# Fitting a nanobody to an archaeal ZPR1-type protein

How do you bind a surface where greasy side chains and exposed strand backbone lie beside charged helices? A binder has to cover the nonpolar parts while compensating the polar groups for the water they lose. That is the problem posed by this site on an archaeal zinc finger ZPR1-type domain-containing protein.

Target sequence: MKERCPICGAESELEFLPYEIPHFGEALFFTAVCPLCGFRSADLMLLAGEGESGERSGRGRRCEFEISSVRDLNARVVRSSFGRIEIPELGVSVEPRRGEAFISTVEGVLKRVEKVVKMLSRNARNEEKKRAEAVLKRLEKIKSGEGEEKVTLIIDDPTGNSAIIGVS

Starting nanobody (VHH): QLQLVESGGGLVQAGGSMRLSCAASGTFDFPDMGWHRQAPGKQRELVAKIDLGIPSYDDSVKGRFTISRDNTKNTVYLQMNSLKVEDTAVYYCAASLDAFGEFDYWGQGTQVTVSS

In silico complex, binder last:
Amino acid sequence: MKERCPICGAESELEFLPYEIPHFGEALFFTAVCPLCGFRSADLMLLAGEGESGERSGRGRRCEFEISSVRDLNARVVRSSFGRIEIPELGVSVEPRRGEAFISTVEGVLKRVEKVVKMLSRNARNEEKKRAEAVLKRLEKIKSGEGEEKVTLIIDDPTGNSAIIGVS
Amino acid sequence: QLQLVESGGGLVQAGGSMRLSCAASGTFDFPDMGWHRQAPGKQRELVAKIDLGIPSYDDSVKGRFTISRDNTKNTVYLQMNSLKVEDTAVYYCAASLDAFGEFDYWGQGTQVTVSS
Repeated sequence: MKERCPICGAESELEFLPYEIPHFGEALFFTAVCPLCGFRSADLMLLAGEGESGERSGRGRRCEFEISSVRDLNARVVRSSFGRIEIPELGVSVEPRRGEAFISTVEGVLKRVEKVVKMLSRNARNEEKKRAEAVLKRLEKIKSGEGEEKVTLIIDDPTGNSAIIGVS
Repeated sequence: QLQLVESGGGLVQAGGSMRLSCAASGTFDFPDMGWHRQAPGKQRELVAKIDLGIPSYDDSVKGRFTISRDNTKNTVYLQMNSLKVEDTAVYYCAASLDAFGEFDYWGQGTQVTVSS
């Protein structure tokens, strides 16, 4: 199957890749890499889930995970391109973006948030820059385990194709 | 946290073989792992990677290098055969916590020197 690259217009092959995600079960990935400019997109669908079909068929899903220690950074995350990422205590959110599905850990999600805040900080002035820099310091302490701050990672995905699974 | 520990570099004659190893800490299996290299005076370049268990290679090493992964040991390998003087570089192990993201974690590098 073919599609056009949204960046340069070159024809790309859309590939369907079945993949068993450890702890999350079987998934289907939809991937494309532009042969000319290298633009990569990915999305995913979880094909199996825990419990009865009701949770997948009836409504959007909201996953909440408390980050209270460095051990929590190893929790596993699957996020479809429809998943909105929030950390309310820090006042940050990342809107869904088509083609940006991923498999990661909580630490990896925090690094994505960190990149966004760093980008905003470069163009910010005065109080906005100060606020952004404070968020970055809080994120760094959470990742290193040097502070005792607890935050909540939320993924709100109406398709039900996102999840967070803690480590035991 | 995450640590990448490389081993296996050294001196080898052209045409020879060498295997690099990189062990990742913890019990999490990274979705993506790979190898980059940096020759003197050049920019760091991707050599090989495994994305969701699927290997891919830079054209300059296809057919000569093989990347593989042992998830039971959380380790990635680079088997380098038919080595050329042009393969001389510092080789870096890299890992990403995101299956489709950029590499965020890097080892210290190991020197590979190919003599003629």

All structures and effects on binding here come from computation, and none has been measured. Residues are numbered sequentially along each chain, without an antibody numbering scheme. Each step modifies the running best, initially the starting nanobody, which has no reliable predicted placement on the target.

## Step 1: L52S + D98S + Y105N

L52S + D98S + Y105N is expected to enhance affinity and becomes the running best. A defined complex emerges, with S98 in CDR3 hydrogen bonding to target S104 and R112. S52 in CDR2 grazes target Y19, while N105 in CDR3 brushes target E107 and K111. The replacements arrive together, so none can take the credit alone.

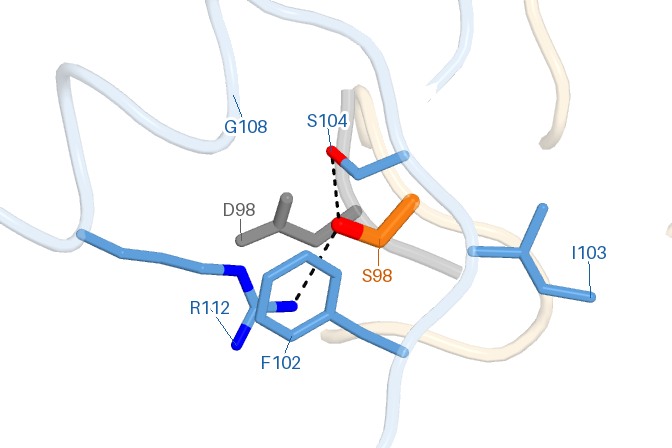
D98S, with the old side chain gray, the new one orange and target residues, including S104 and R112, blue. Dashes in these pictures mark polar contacts in a single prediction; the text counts only contacts that most of the models share.

## Step 2: S52I + L97D + S98D

With S52I + L97D + S98D, the modelled interaction gets much weaker. In the running best, L97 of CDR3 rests on target helix residues E107 and G108. Aspartate there would bring negative charge close to that glutamate, which may help explain why the variant cannot be placed reliably.

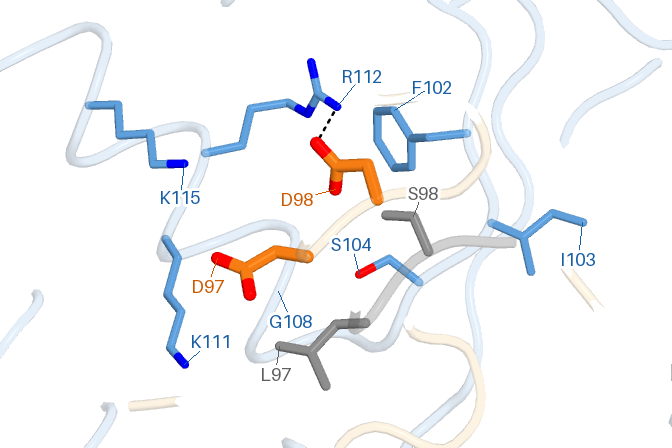
L97D and S98D beside target S104, G108, K111 and R112.

## Step 3: D29F + L97D

D29F + L97D is inferior by the score, and its binding geometry is uncertain. D29 in CDR1 normally forms a salt bridge with target R76, which phenylalanine cannot do. Losing that pairing, the nonpolar surface of binder L97, or both could be responsible.

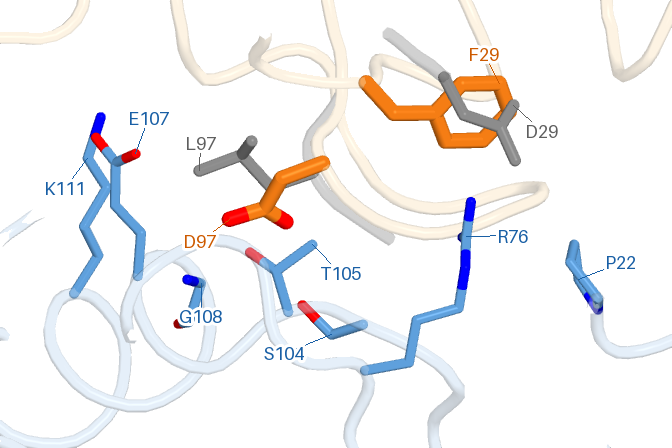
L97D and D29F overlaid on the earlier pose, near target R76, E107 and G108.

## Step 4: L97T + N105H

L97T + N105H is expected to reduce affinity sharply, and no convincing complex results. Threonine is shorter and more polar than leucine, so it probably covers target E107 and G108 less well. Binder N105 makes only glancing contact, although histidine there may also contribute.

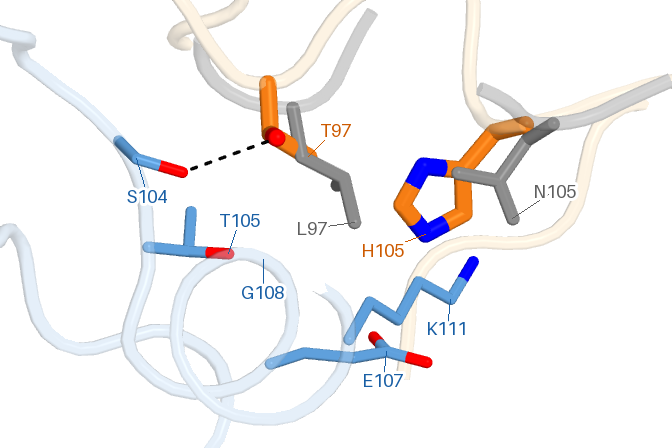
L97T and N105H with target E107, G108 and K111.

## Step 5: S98V + F100I

The modelled interaction weakens greatly with S98V + F100I, leaving the orientation unresolved. Valine lacks the hydroxyl that binder S98 offers target S104 and R112. F100 in CDR3 lies against target L17, Y19 and F29, a hydrophobic patch that may suit a flat ring better than branched isoleucine.

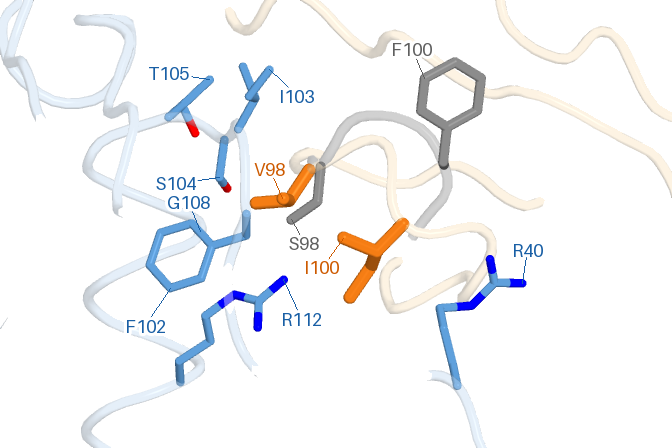
F100I and S98V superimposed on the earlier pose, with target R40, S104 and R112.

## Step 6: F100W + E102S

By the score, F100W + E102S is far inferior. Binder E102 in CDR3 only skims target R40, so suspicion falls on tryptophan, which may be too large for the space beside target Y19 and F29. Without a dependable structure of the variant, that remains an inference.

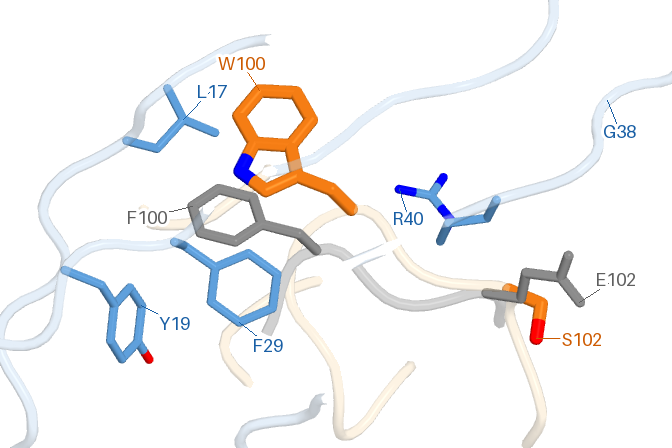
F100W and E102S laid over the earlier pose, near target L17, Y19, F29 and R40.

## Step 7: A99G + F100H + N105S

A99G + F100H + N105S is expected to reduce affinity substantially. Binder A99 in CDR3 touches target Y19 and pairs its backbone with target I103. Glycine removes the methyl and may loosen the loop, while histidine brings polarity to the hydrophobic patch. Either could account for the loss of a defined complex.

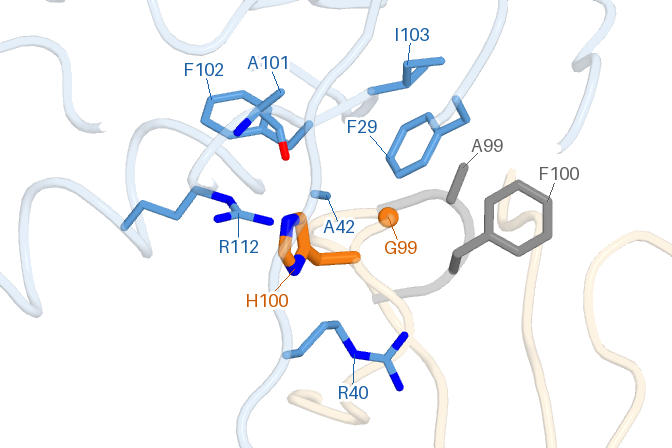
F100H and A99G on the earlier pose, with target F29, R40 and I103.

## Step 8: T27S + S98I

T27S + S98I makes the modelled interaction much weaker, with no clear binding mode. T27 in CDR1 has just a marginal contact with target N74. The likelier cost is at binder position 98, where a hydrocarbon replaces a hydrogen-bonding side chain.

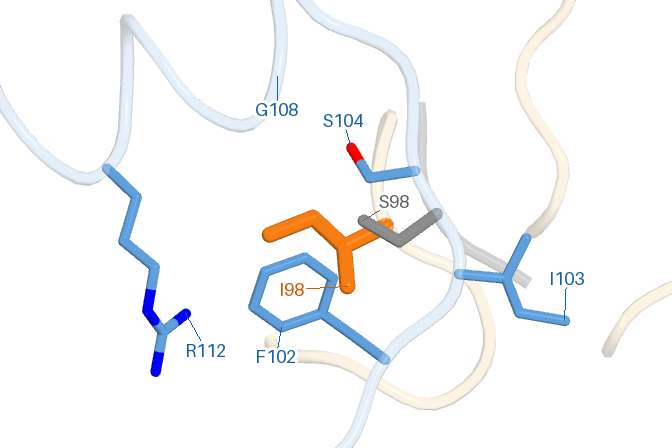
S98I among target I103, S104, G108 and R112.

## Step 9: S98R + E102T

S98R + E102T proves far inferior by the score and has no trustworthy placement. Arginine would put a long, positive side chain near target R112, while threonine removes a negative charge near target R40. Both plausibly make CDR3 a poorer match for these basic residues.

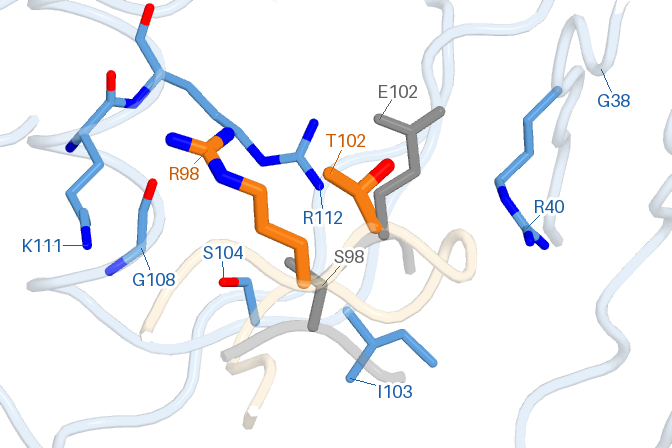
S98R and E102T overlaid on the earlier pose, beside target R40, S104 and R112.

## Step 10: S98E + A99S

S98E + A99S is expected to reduce affinity greatly. Glutamate could complement target R112, yet the prediction settles on no reliable complex. Its length may be awkward, or serine may suit target Y19 less well than the methyl of binder A99 does.

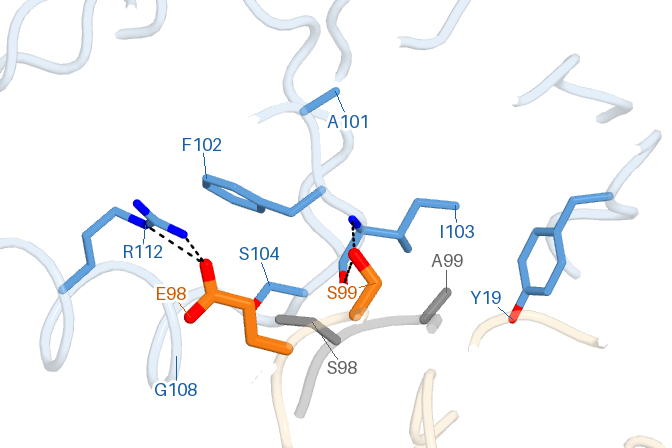
S98E and A99S near target Y19, I103, S104 and R112.

## Step 11: D29E + S98Y

After D29E + S98Y, the modelled interaction is far weaker and its geometry doubtful. Glutamate keeps the charge that pairs with target R76 but changes its reach. Tyrosine keeps a hydroxyl, but on a bulky ring unlikely to reproduce serine's bonds to target S104 and R112.

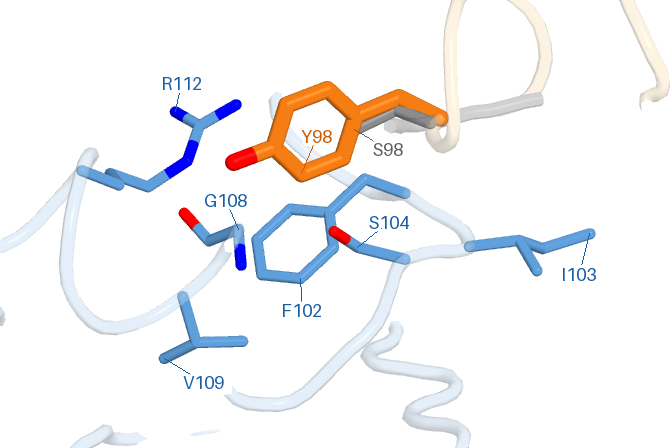
S98Y with target F102, S104 and R112.

## Step 12: S98M + N105H

S98M + N105H is markedly inferior by the score. Methionine is flexible but a poor hydrogen-bond partner for target S104 and R112. The variant cannot be positioned with confidence, and since N105H also appears in step 4, histidine may share the blame.

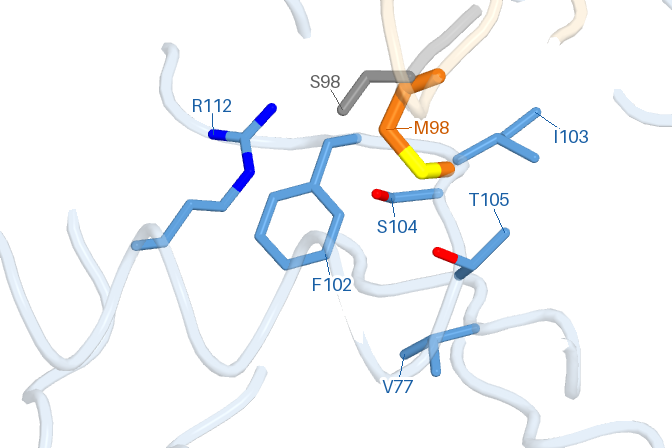
S98M superimposed on the earlier pose, near target I103, S104 and R112.

## Step 13: F100Y + D104F

F100Y + D104F is expected to reduce affinity by a wide margin. Tyrosine adds a hydroxyl at the hydrophobic patch. Binder D104 in CDR3 has a backbone hydrogen bond to target K111, and phenylalanine removes an acid near that lysine. Either could explain why no stable placement is predicted.

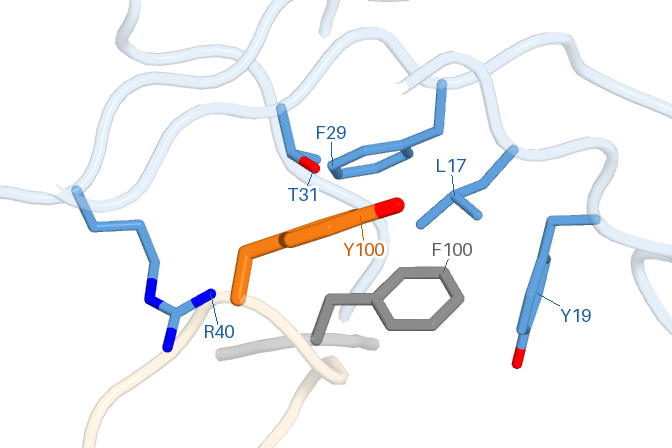
F100Y on the earlier pose, beside target L17, Y19 and F29.

## Step 14: D29S + S98E + A99G

The modelled interaction gets much weaker with D29S + S98E + A99G. The binder gives up the charge facing target R76 and the methyl against target Y19, while lengthening its residue 98. The resulting structure is too uncertain to separate these effects.

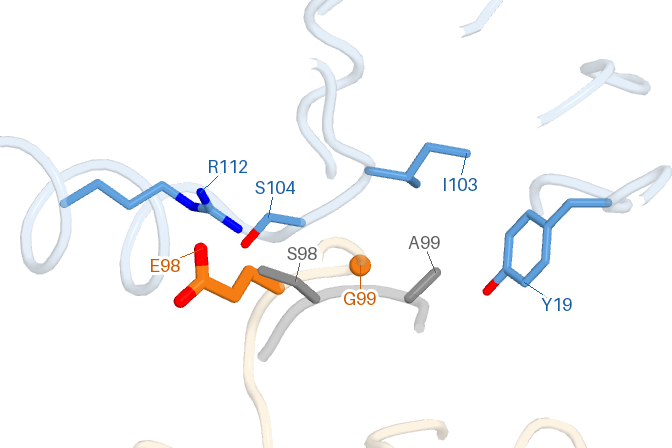
S98E and A99G laid over the earlier pose, with target Y19, I103, S104 and R112.

## Step 15: L97Q + F100W + D104Q

L97Q + F100W + D104Q is far inferior by the score, so the step 1 design remains the running best. Side chains facing the target's helix and hydrophobic patch change together, and an acid near target K111 disappears. Poorer packing is a plausible reason that no credible complex forms.

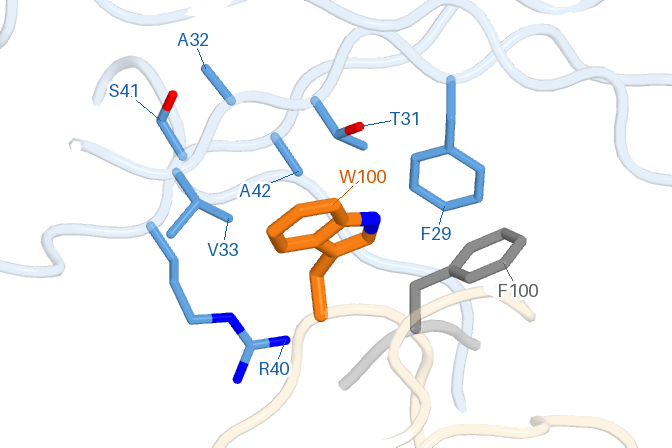
F100W near target F29, T31 and R40.

## Step 16: F28S + P31L

With F28S + P31L, the modelled interaction gets stronger, and both replacements are carried forward. Neither original CDR1 residue touches the target consistently. Now binder S28 hydrogen bonds to target E107 and rests against N74, while binder L31 lies across target R76, I103, S104 and T105.

Binder D29 also gains hydrogen bonds to target N74. Better seating of CDR1 apparently outweighs two losses at the binder's N-terminus: Q1 against target K143, and the backbone bond of L2 to target E107.

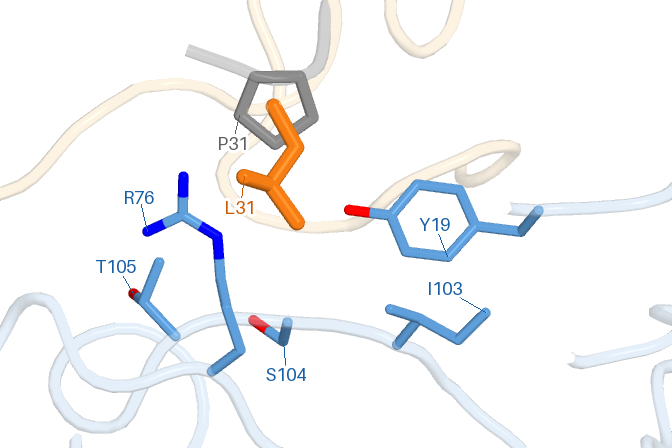
P31L with target R76, I103, S104 and T105.

## Step 17: L31V + S98E

L31V + S98E is expected to reduce affinity and is not kept. The shorter valine contacts target Y19 and R76 but no longer reaches I103, S104 or T105. Binder E98 gains a salt bridge to target R112 while losing the hydrogen bond to S104. Binder D29 also loses its salt bridge to target R76 and a hydrogen bond to N74, suggesting that the new charge pair cannot pay for the wider disruption.

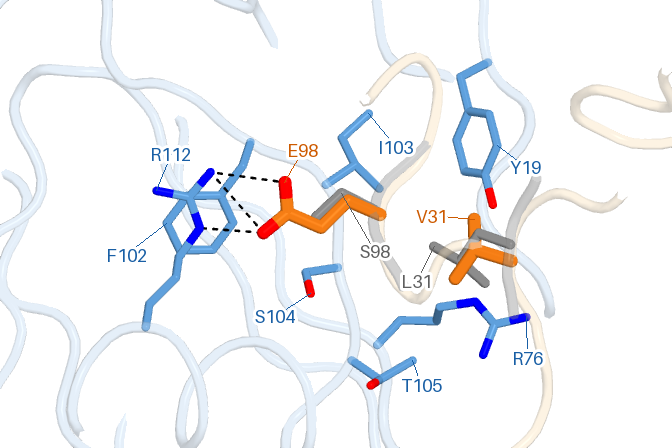
L31V and S98E beside target Y19, R76, S104 and R112.

## Step 18: S98D + N105Y

S98D + N105Y is superior by the score to the step 16 design and becomes the running best. Binder D98 keeps the hydrogen bond to target S104 and forms a salt bridge with R112. Binder Y105 lies along target K111 and hydrogen bonds to it, where asparagine hardly reached. Meanwhile, binder S28 trades its contact with target N74 for a hydrogen bond to T105.

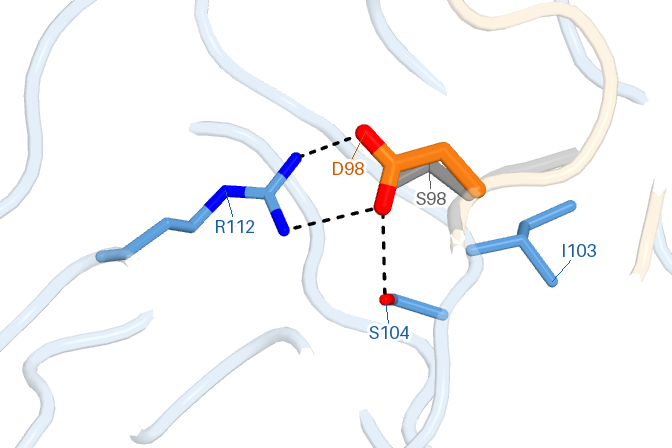
S98D with target I103, S104 and R112.

## The overall best design

The step 18 design is the overall best: QLQLVESGGGLVQAGGSMRLSCAASGTSDFLDMGWHRQAPGKQRELVAKIDSGIPSYDDSVKGRFTISRDNTKNTVYLQMNSLKVEDTAVYYCAASLDAFGEFDYWGQGTQVTVSS

It differs from the start by F28S + P31L + L52S, and its modelled interaction is far stronger, with a confidently predicted interface. Binder positions 98 and 105 are back to their starting residues. That hints that L52S drives the gain in step 1, although it is never tested alone and CDR1 changes in between.

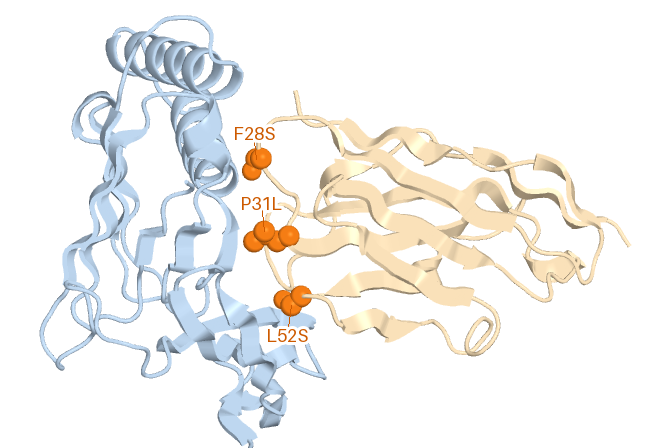
The whole final complex, with the target pale blue, the binder pale orange and side chains that differ from the start as orange spheres.

## What this target wants from a binder

The predictions favor a CDR3 that hydrogen bonds through its backbone along the target strand at I103 and S104, with closely fitted nonpolar side chains. Binder L97 covers target E107 and G108, binder A99 meets target Y19, and binder F100 occupies the patch formed by target L17, Y19 and F29.

Around that core, they favor short acids facing basic residues: binder D29, D98 and D104 pair with target R76, R112 and K111, respectively, and binder Y105 adds a ring against that lysine. CDR1 does best with a small polar residue at 28 and leucine's reach at 31, while CDR2 places a small serine at 52 against target Y19.

Because every replacement comes with others, the cautions are inferences. On the binder, the predictions argue against polar residues at 97, long or hydrophobic ones at 98, shortening L31, and replacing D29, A99 or F100, even with close chemical relatives.